# Nanobody swaps against heat shock protein HslJ

The target was heat shock protein HslJ from Taibaiella: MRYLLVLSLFALASCSATRQTGKSADTAAKASLKGTVWTLSRIPGTEMEKTRKPVTILLSDTSARYGGYGGCNGYGGDYVLNGDSLKLGEVLATMMACKPGSHTENNFFKALRETNMYQISGDKLLLKNGNTTLAELTRSKKD

The starting nanobody, numbered sequentially rather than by an antibody scheme, was: QVQLQESGGGLVQPGGSLRLSCAASGTLVGKNIMGWYRQAPGKERELVASIIYFGVKNYAESVEGRFTISRDNVKNTLYLQMNSLKPEDTAMYYCRDFFTGSWGQGTQVTVSS

Predicted complex (target, then binder):
Amino acid sequence: MRYLLVLSLFALASCSATRQTGKSADTAAKASLKGTVWTLSRIPGTEMEKTRKPVTILLSDTSARYGGYGGCNGYGGDYVLNGDSLKLGEVLATMMACKPGSHTENNFFKALRETNMYQISGDKLLLKNGNTTLAELTRSKKD
Amino acid sequence: QVQLQESGGGLVQPGGSLRLSCAASGTLVGKNIMGWYRQAPGKERELVASIIYFGVKNYAESVEGRFTISRDNVKNTLYLQMNSLKPEDTAMYYCRDFFTGSWGQGTQVTVSS
């Protein structure tokens, strides 16, 4: 009788493969500077009055344009981006008279004009001049 | 040179609707910051609605929910759809190109019974 019980077949082991693993999808959504709507959270050294809608900025990912809602007016301009260097140039805004006593739009536009760098940490965007933070923004949750 | 021509004003009853148009030349409405303003008798000219080149729209509080700004980049035309019109919406309505500061000549909207 030959000894052919090489049935060690149980070694199907090998198994199947599978595998993939996965964390591949979705870890957390990554915030990038361009193509993200950012909502103003704070301007250091100022108090922000309540605005009718969130103050926002979007830097286009298909052109060198930015814009949003400044707290009173719509606004926009052109940007230059090289690595962490960011310049927002002149801010062009609609000319609605803002409510007396409001300051957020003017302070925000000043921060935009003075920006020369940025930093992103998670969902936060810092607009900076050198090491000085001029405005803090948070990624908007929707559209 | 930029030229802006408004049209579509008229007399309408309270609760009615009108659609204003602003035909533009010398500028592209889709690559600009555009706005509608109005001036009632005895009042200063005020911003009613604006649209920037990403399509972000902003409205004065008094018209939000009733008015809609839009544009047609092929026709190079800016629009203001005005619904649920009230007597206080009576004004001359102007289109503006913010990059050049140009104004149209205006179109009158009168809401009266």

All structures and binding outcomes here came from computed predictions, and none was measured.

## F98Y

With F98Y in the nanobody's CDR3, predicted affinity was essentially unchanged. Phe98 had rested against the target's Ala93 and Thr94, whereas tyrosine kept only Thr94, and the nanobody's Ile52 picked up target Gly68. The added hydroxyl seemed to offer nothing useful, and the starting design remained the incumbent, the best so far.

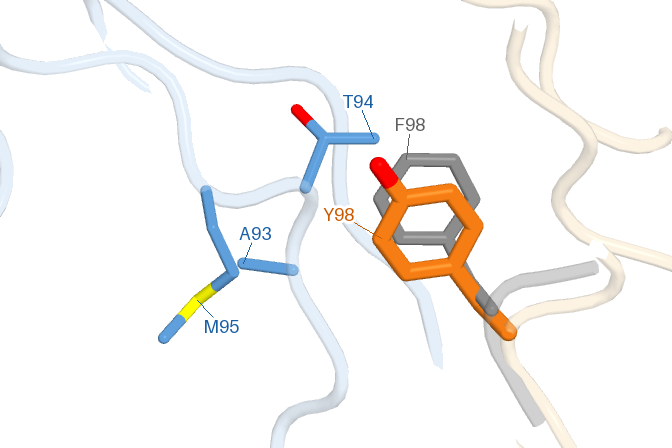
The F98Y swap is shown near target Ala93, Thr94 and Met95, with the old side chain gray, the new one orange and target residues blue. Here and below, any dashes link polar atoms that lie close in one sampled model; the text follows the consensus of the predictions, so the two can differ.

## F54V

The CDR2 swap F54V was predicted to bind more weakly and was dropped. Phe54 had spread across the target's Leu58, Ser60, Arg65, Tyr66 and Gly67. The mutant could not be placed reliably on the target, so its contacts were unknown, but valine was plausibly too short to cover that patch.

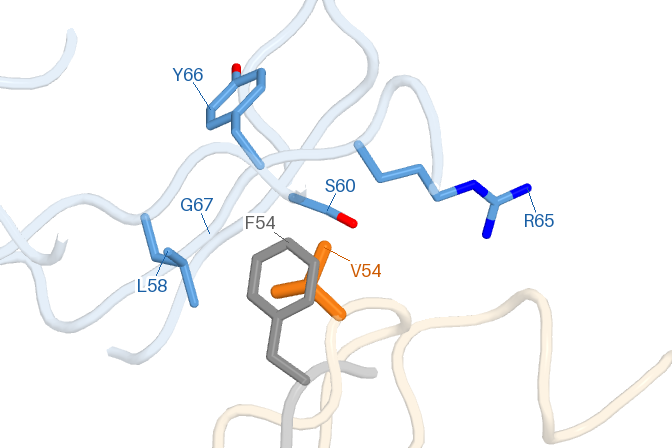
F54V is shown with target Leu58, Ser60, Arg65, Tyr66 and Gly67.

## F98V

Predicted affinity increased greatly with F98V, which became the incumbent. Valine touched target Ala93 and Thr94 just as phenylalanine had, and the nanobody's framework Tyr37 gained a hydrogen bond to the Thr94 backbone. A smaller side chain may have let this target loop settle more comfortably against the nanobody.

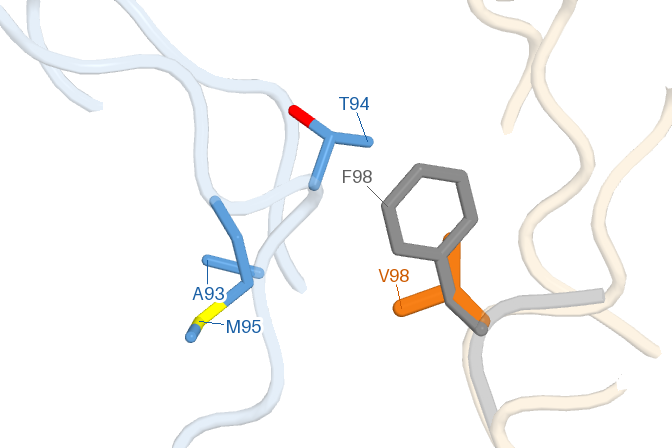
F98V is shown beside target Ala93, Thr94 and Met95.

## I33L

I33L, in CDR1, came out behind the incumbent in the prediction and was not kept. Leucine retained isoleucine's contact with target Tyr75 and also reached Ala93 and Thr94, while the nanobody's Phe99 gained target Gly76. However, CDR2 lost Tyr53's hydrogen bond to the target's Gly77 backbone and Phe54's contact with target Arg65. Moving the side chain's branch point may have disturbed the neighboring loop.

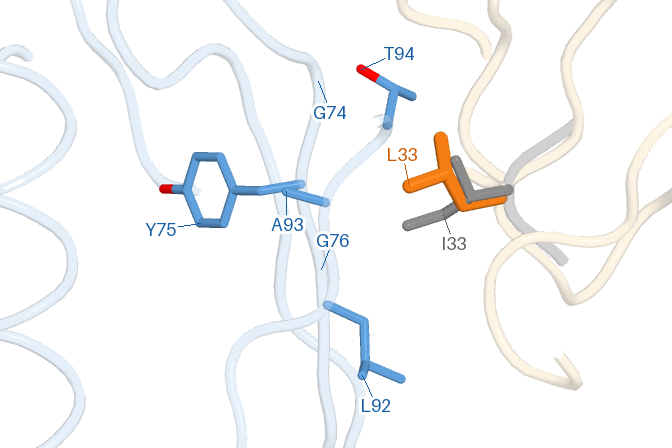
I33L is shown among target Gly74 to Gly76 and Leu92 to Thr94.

## F54V with Val98

Made on the Val98 incumbent, F54V was expected to be a much weaker binder and was discarded. Of the target patch under the phenylalanine ring, valine reached only Leu58, giving up Ser60, Arg65, Tyr66 and Gly67. This supported the idea that the position needed breadth as well as hydrophobicity.

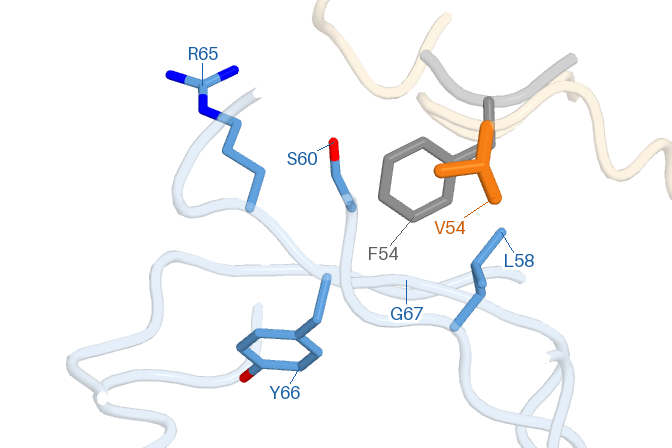
F54V in the Val98 design is shown with target Leu58, Ser60 and Arg65 to Gly67.

## N58E

Predicted affinity decreased with the CDR2 swap N58E, so the incumbent stood. Glutamate lay against target Tyr69, as asparagine had, and added a salt bridge to target Lys53. Meanwhile, the nanobody's Phe54 lost target Arg65 and its Val98 lost target Thr94. Burying a charge costs hydration, and the new pair may not have repaid that cost and the lost packing.

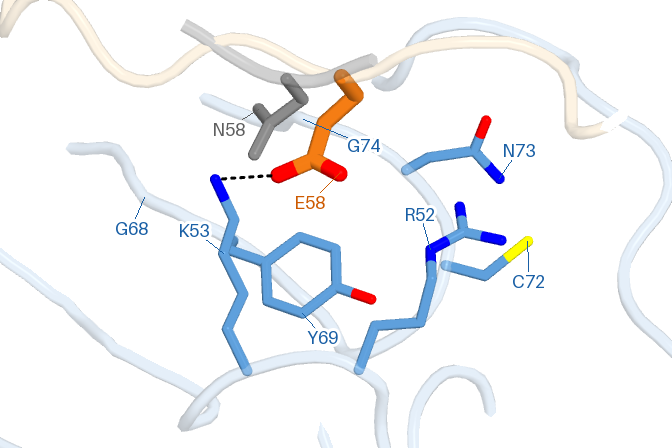
N58E is shown near target Arg52, Lys53, Tyr69 and Asn73.

## K57H

The K57H mutant, also in CDR2, was predicted to bind more weakly and was set aside. Both lysine and histidine hydrogen-bonded to target Lys53 through the backbone, which any of several side chains could allow. The nanobody's Tyr37 lost its bond to the target's Thr94 backbone, but the local contacts did not explain why.

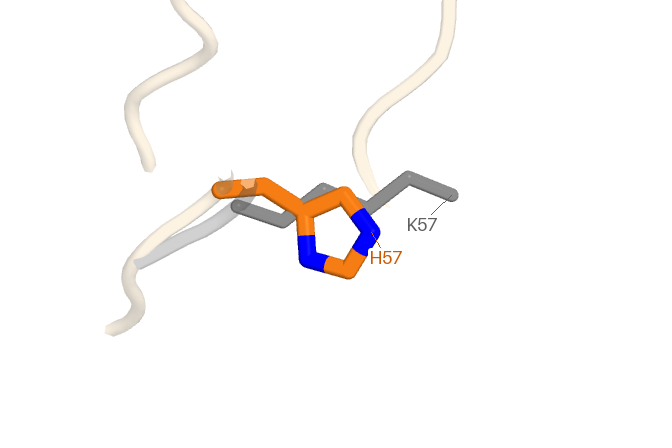
K57H is shown with no target residue close enough to be drawn.

## F99N

F99N, in CDR3, came out ahead in the prediction and joined Val98 in the incumbent. Phenylalanine had touched target Arg65 and Leu92, and asparagine kept only Leu92. The nanobody's Tyr53 traded hydrogen bonds to the target's Tyr66 and Gly77 backbones for packing against Gly76 and Gly77. Its Ile52 gained target Gly68, while its Ile33 lost target Tyr75. Removing the ring may have let CDR2 lie closer against these glycine-rich strands.

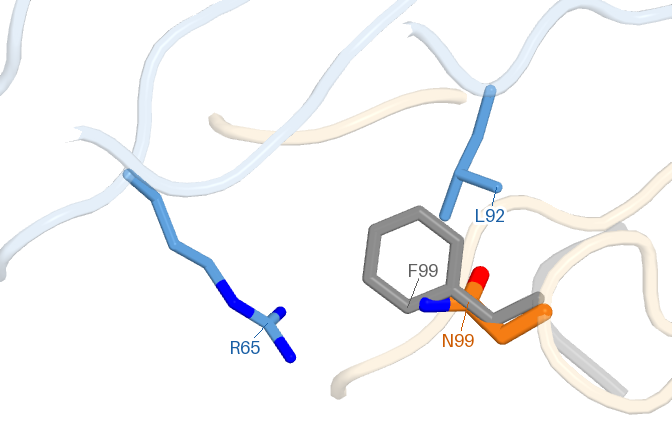
F99N is shown beside target Arg65 and Leu92.

## Y53F

Y53F was expected to be a weaker binder and was not carried forward. Tyrosine had covered target Arg65, Gly76 and Gly77, but phenylalanine met only Arg65. The nanobody's Ile52 shifted from target Gly68 and Gly74 to Gly67, and its Ile33 and Asn58 regained target Tyr75 and Tyr69, respectively. The hydroxyl's extra reach may have helped seat CDR2 over the glycines.

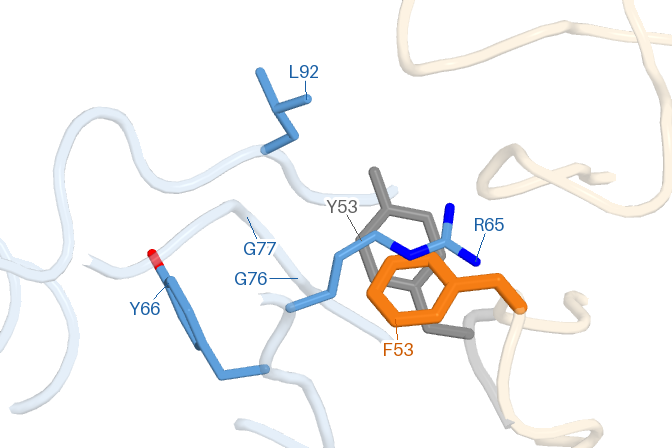
Y53F is shown with target Arg65, Tyr66, Gly76, Gly77 and Leu92.

## F54H

With F54H, predicted affinity decreased, and the incumbent kept its phenylalanine. That ring had contacted target Leu58, Ser60, Arg65 and Tyr66, whereas histidine touched only Ser60. Taken with valine, this suggested that the patch needed a ring both large and nonpolar.

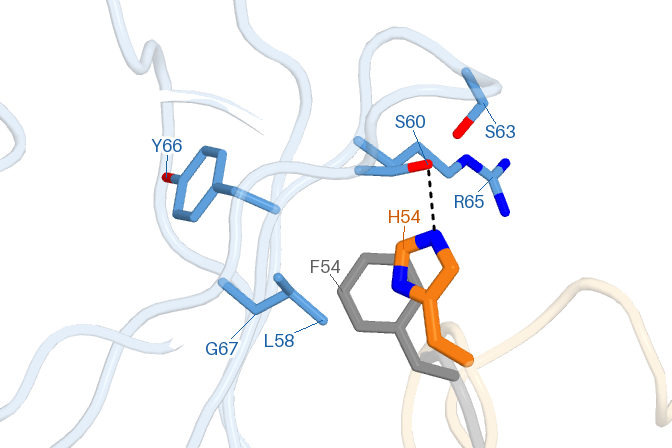
F54H is shown near target Leu58, Ser60 and Arg65 to Gly67.

## R96K

The CDR3 swap R96K left predicted binding about level, and the incumbent stayed. Arginine had only grazed target Thr94 and Met95, and lysine made no consistent contact. Exchanging one positive side chain for another apparently mattered little at so marginal a site.

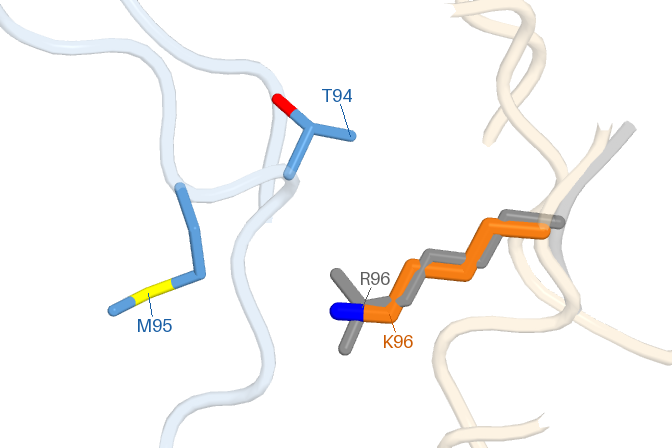
R96K is shown beside target Thr94 and Met95.

## N99R

N99R came out behind in the prediction, so Asn99 remained. Both side chains touched target Leu92, and the contacts offered no explanation. Arginine may have restored unwelcome bulk, or placed positive charge too near the target's Arg65.

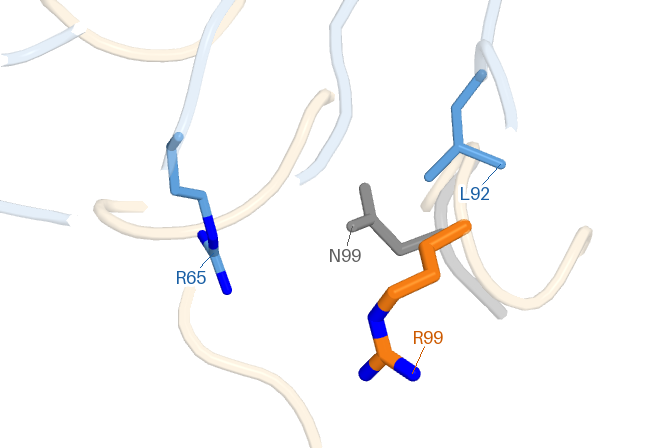
N99R is shown with target Arg65 and Leu92.

## I52W

The I52W mutant was predicted to bind far more weakly and was rejected. Isoleucine had sat against target Gly68 and Gly74, and no trustworthy complex emerged with tryptophan. Glycines let a partner approach the backbone closely, so the large indole may simply have had no room.

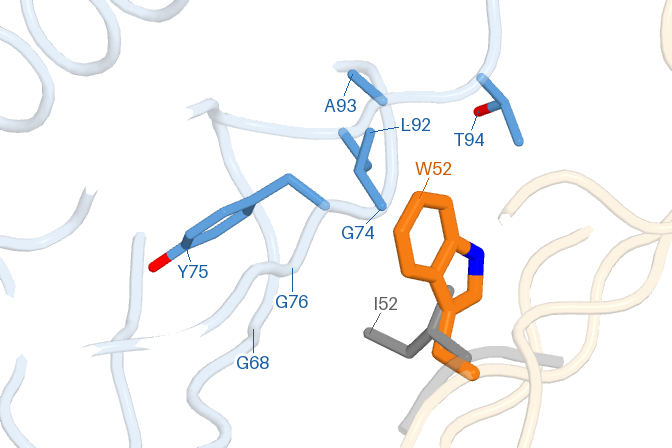
I52W is shown among target Gly68, Gly74 to Gly76 and Leu92 to Thr94.

## V98S

Predicted affinity increased with V98S, making it the incumbent. Valine had pressed on target Thr94, while serine only brushed Ala93 and Thr94. The nanobody's Tyr37 moved its hydrogen bond from the target's Thr94 backbone to that of Met95, and both Tyr37 and the nanobody's Arg96 now packed against Met95. Across phenylalanine, tyrosine, valine and serine, position 98 seemed to serve best by leaving space for its neighbors.

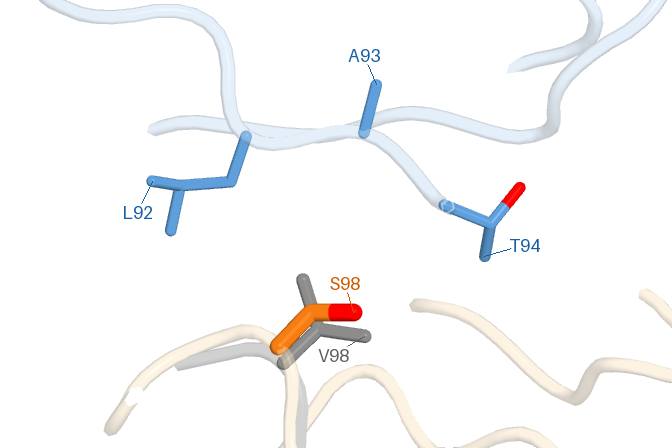
V98S is shown beside target Leu92, Ala93 and Thr94.

## Y53D

Y53D was expected to be a far weaker binder, and the incumbent was retained. Aspartate formed a salt bridge with target Arg65 but gave up tyrosine's contacts with Gly76 and Gly77. The nanobody's Ile33 and Ile52 also lost the target glycines, although its Asn58 gained target Tyr69 and its Glu64 paired with target Lys53. As with phenylalanine, losing coverage of the glycines probably outweighed the gains.

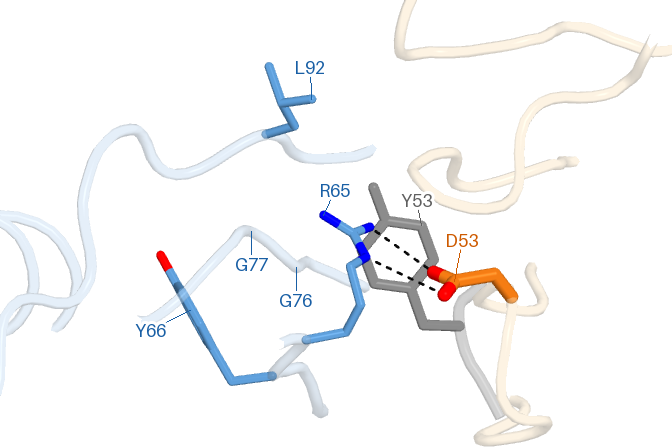
Y53D is shown with target Arg65, Tyr66, Gly76, Gly77 and Leu92.

## The resulting design

The best design overall carried F98S, reached by way of valine, and F99N. It had a confidently modelled interface and was predicted to bind far more tightly than the start.

Its sequence was: QVQLQESGGGLVQPGGSLRLSCAASGTLVGKNIMGWYRQAPGKERELVASIIYFGVKNYAESVEGRFTISRDNVKNTLYLQMNSLKPEDTAMYYCRDSNTGSWGQGTQVTVSS

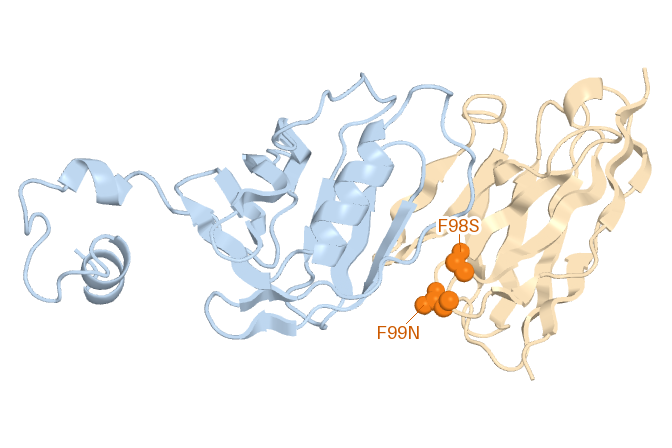
The whole final complex is shown with the target pale blue, the nanobody pale orange and side chains that differ from the start as orange spheres.

## What this target wants

The predictions favored a close-fitting CDR2: a moderately sized hydrophobic Ile52 over target Gly68 and Gly74, Tyr53 spanning target Arg65, Gly76 and Gly77, and a broad, nonpolar Phe54 on the patch around target Leu58. The nanobody's Ile33, Lys57 and neutral Asn58 each outperformed the one alternative tried.

In CDR3, the predictions favored small, uncharged side chains, with Ser98 leaving room beside target Ala93 and Thr94, and Asn99 touching target Leu92. The framework also contributed in the model, though it was never varied: Tyr37 held target Met95, Leu47 met target Thr94 and Met96, and Glu61 and Glu64 engaged target Arg52.

The predictions argued against bulk at nanobody positions 52, 98 and 99, smaller or more polar replacements for Phe54, removing Tyr53's hydroxyl, and salt bridges gained at the expense of packing.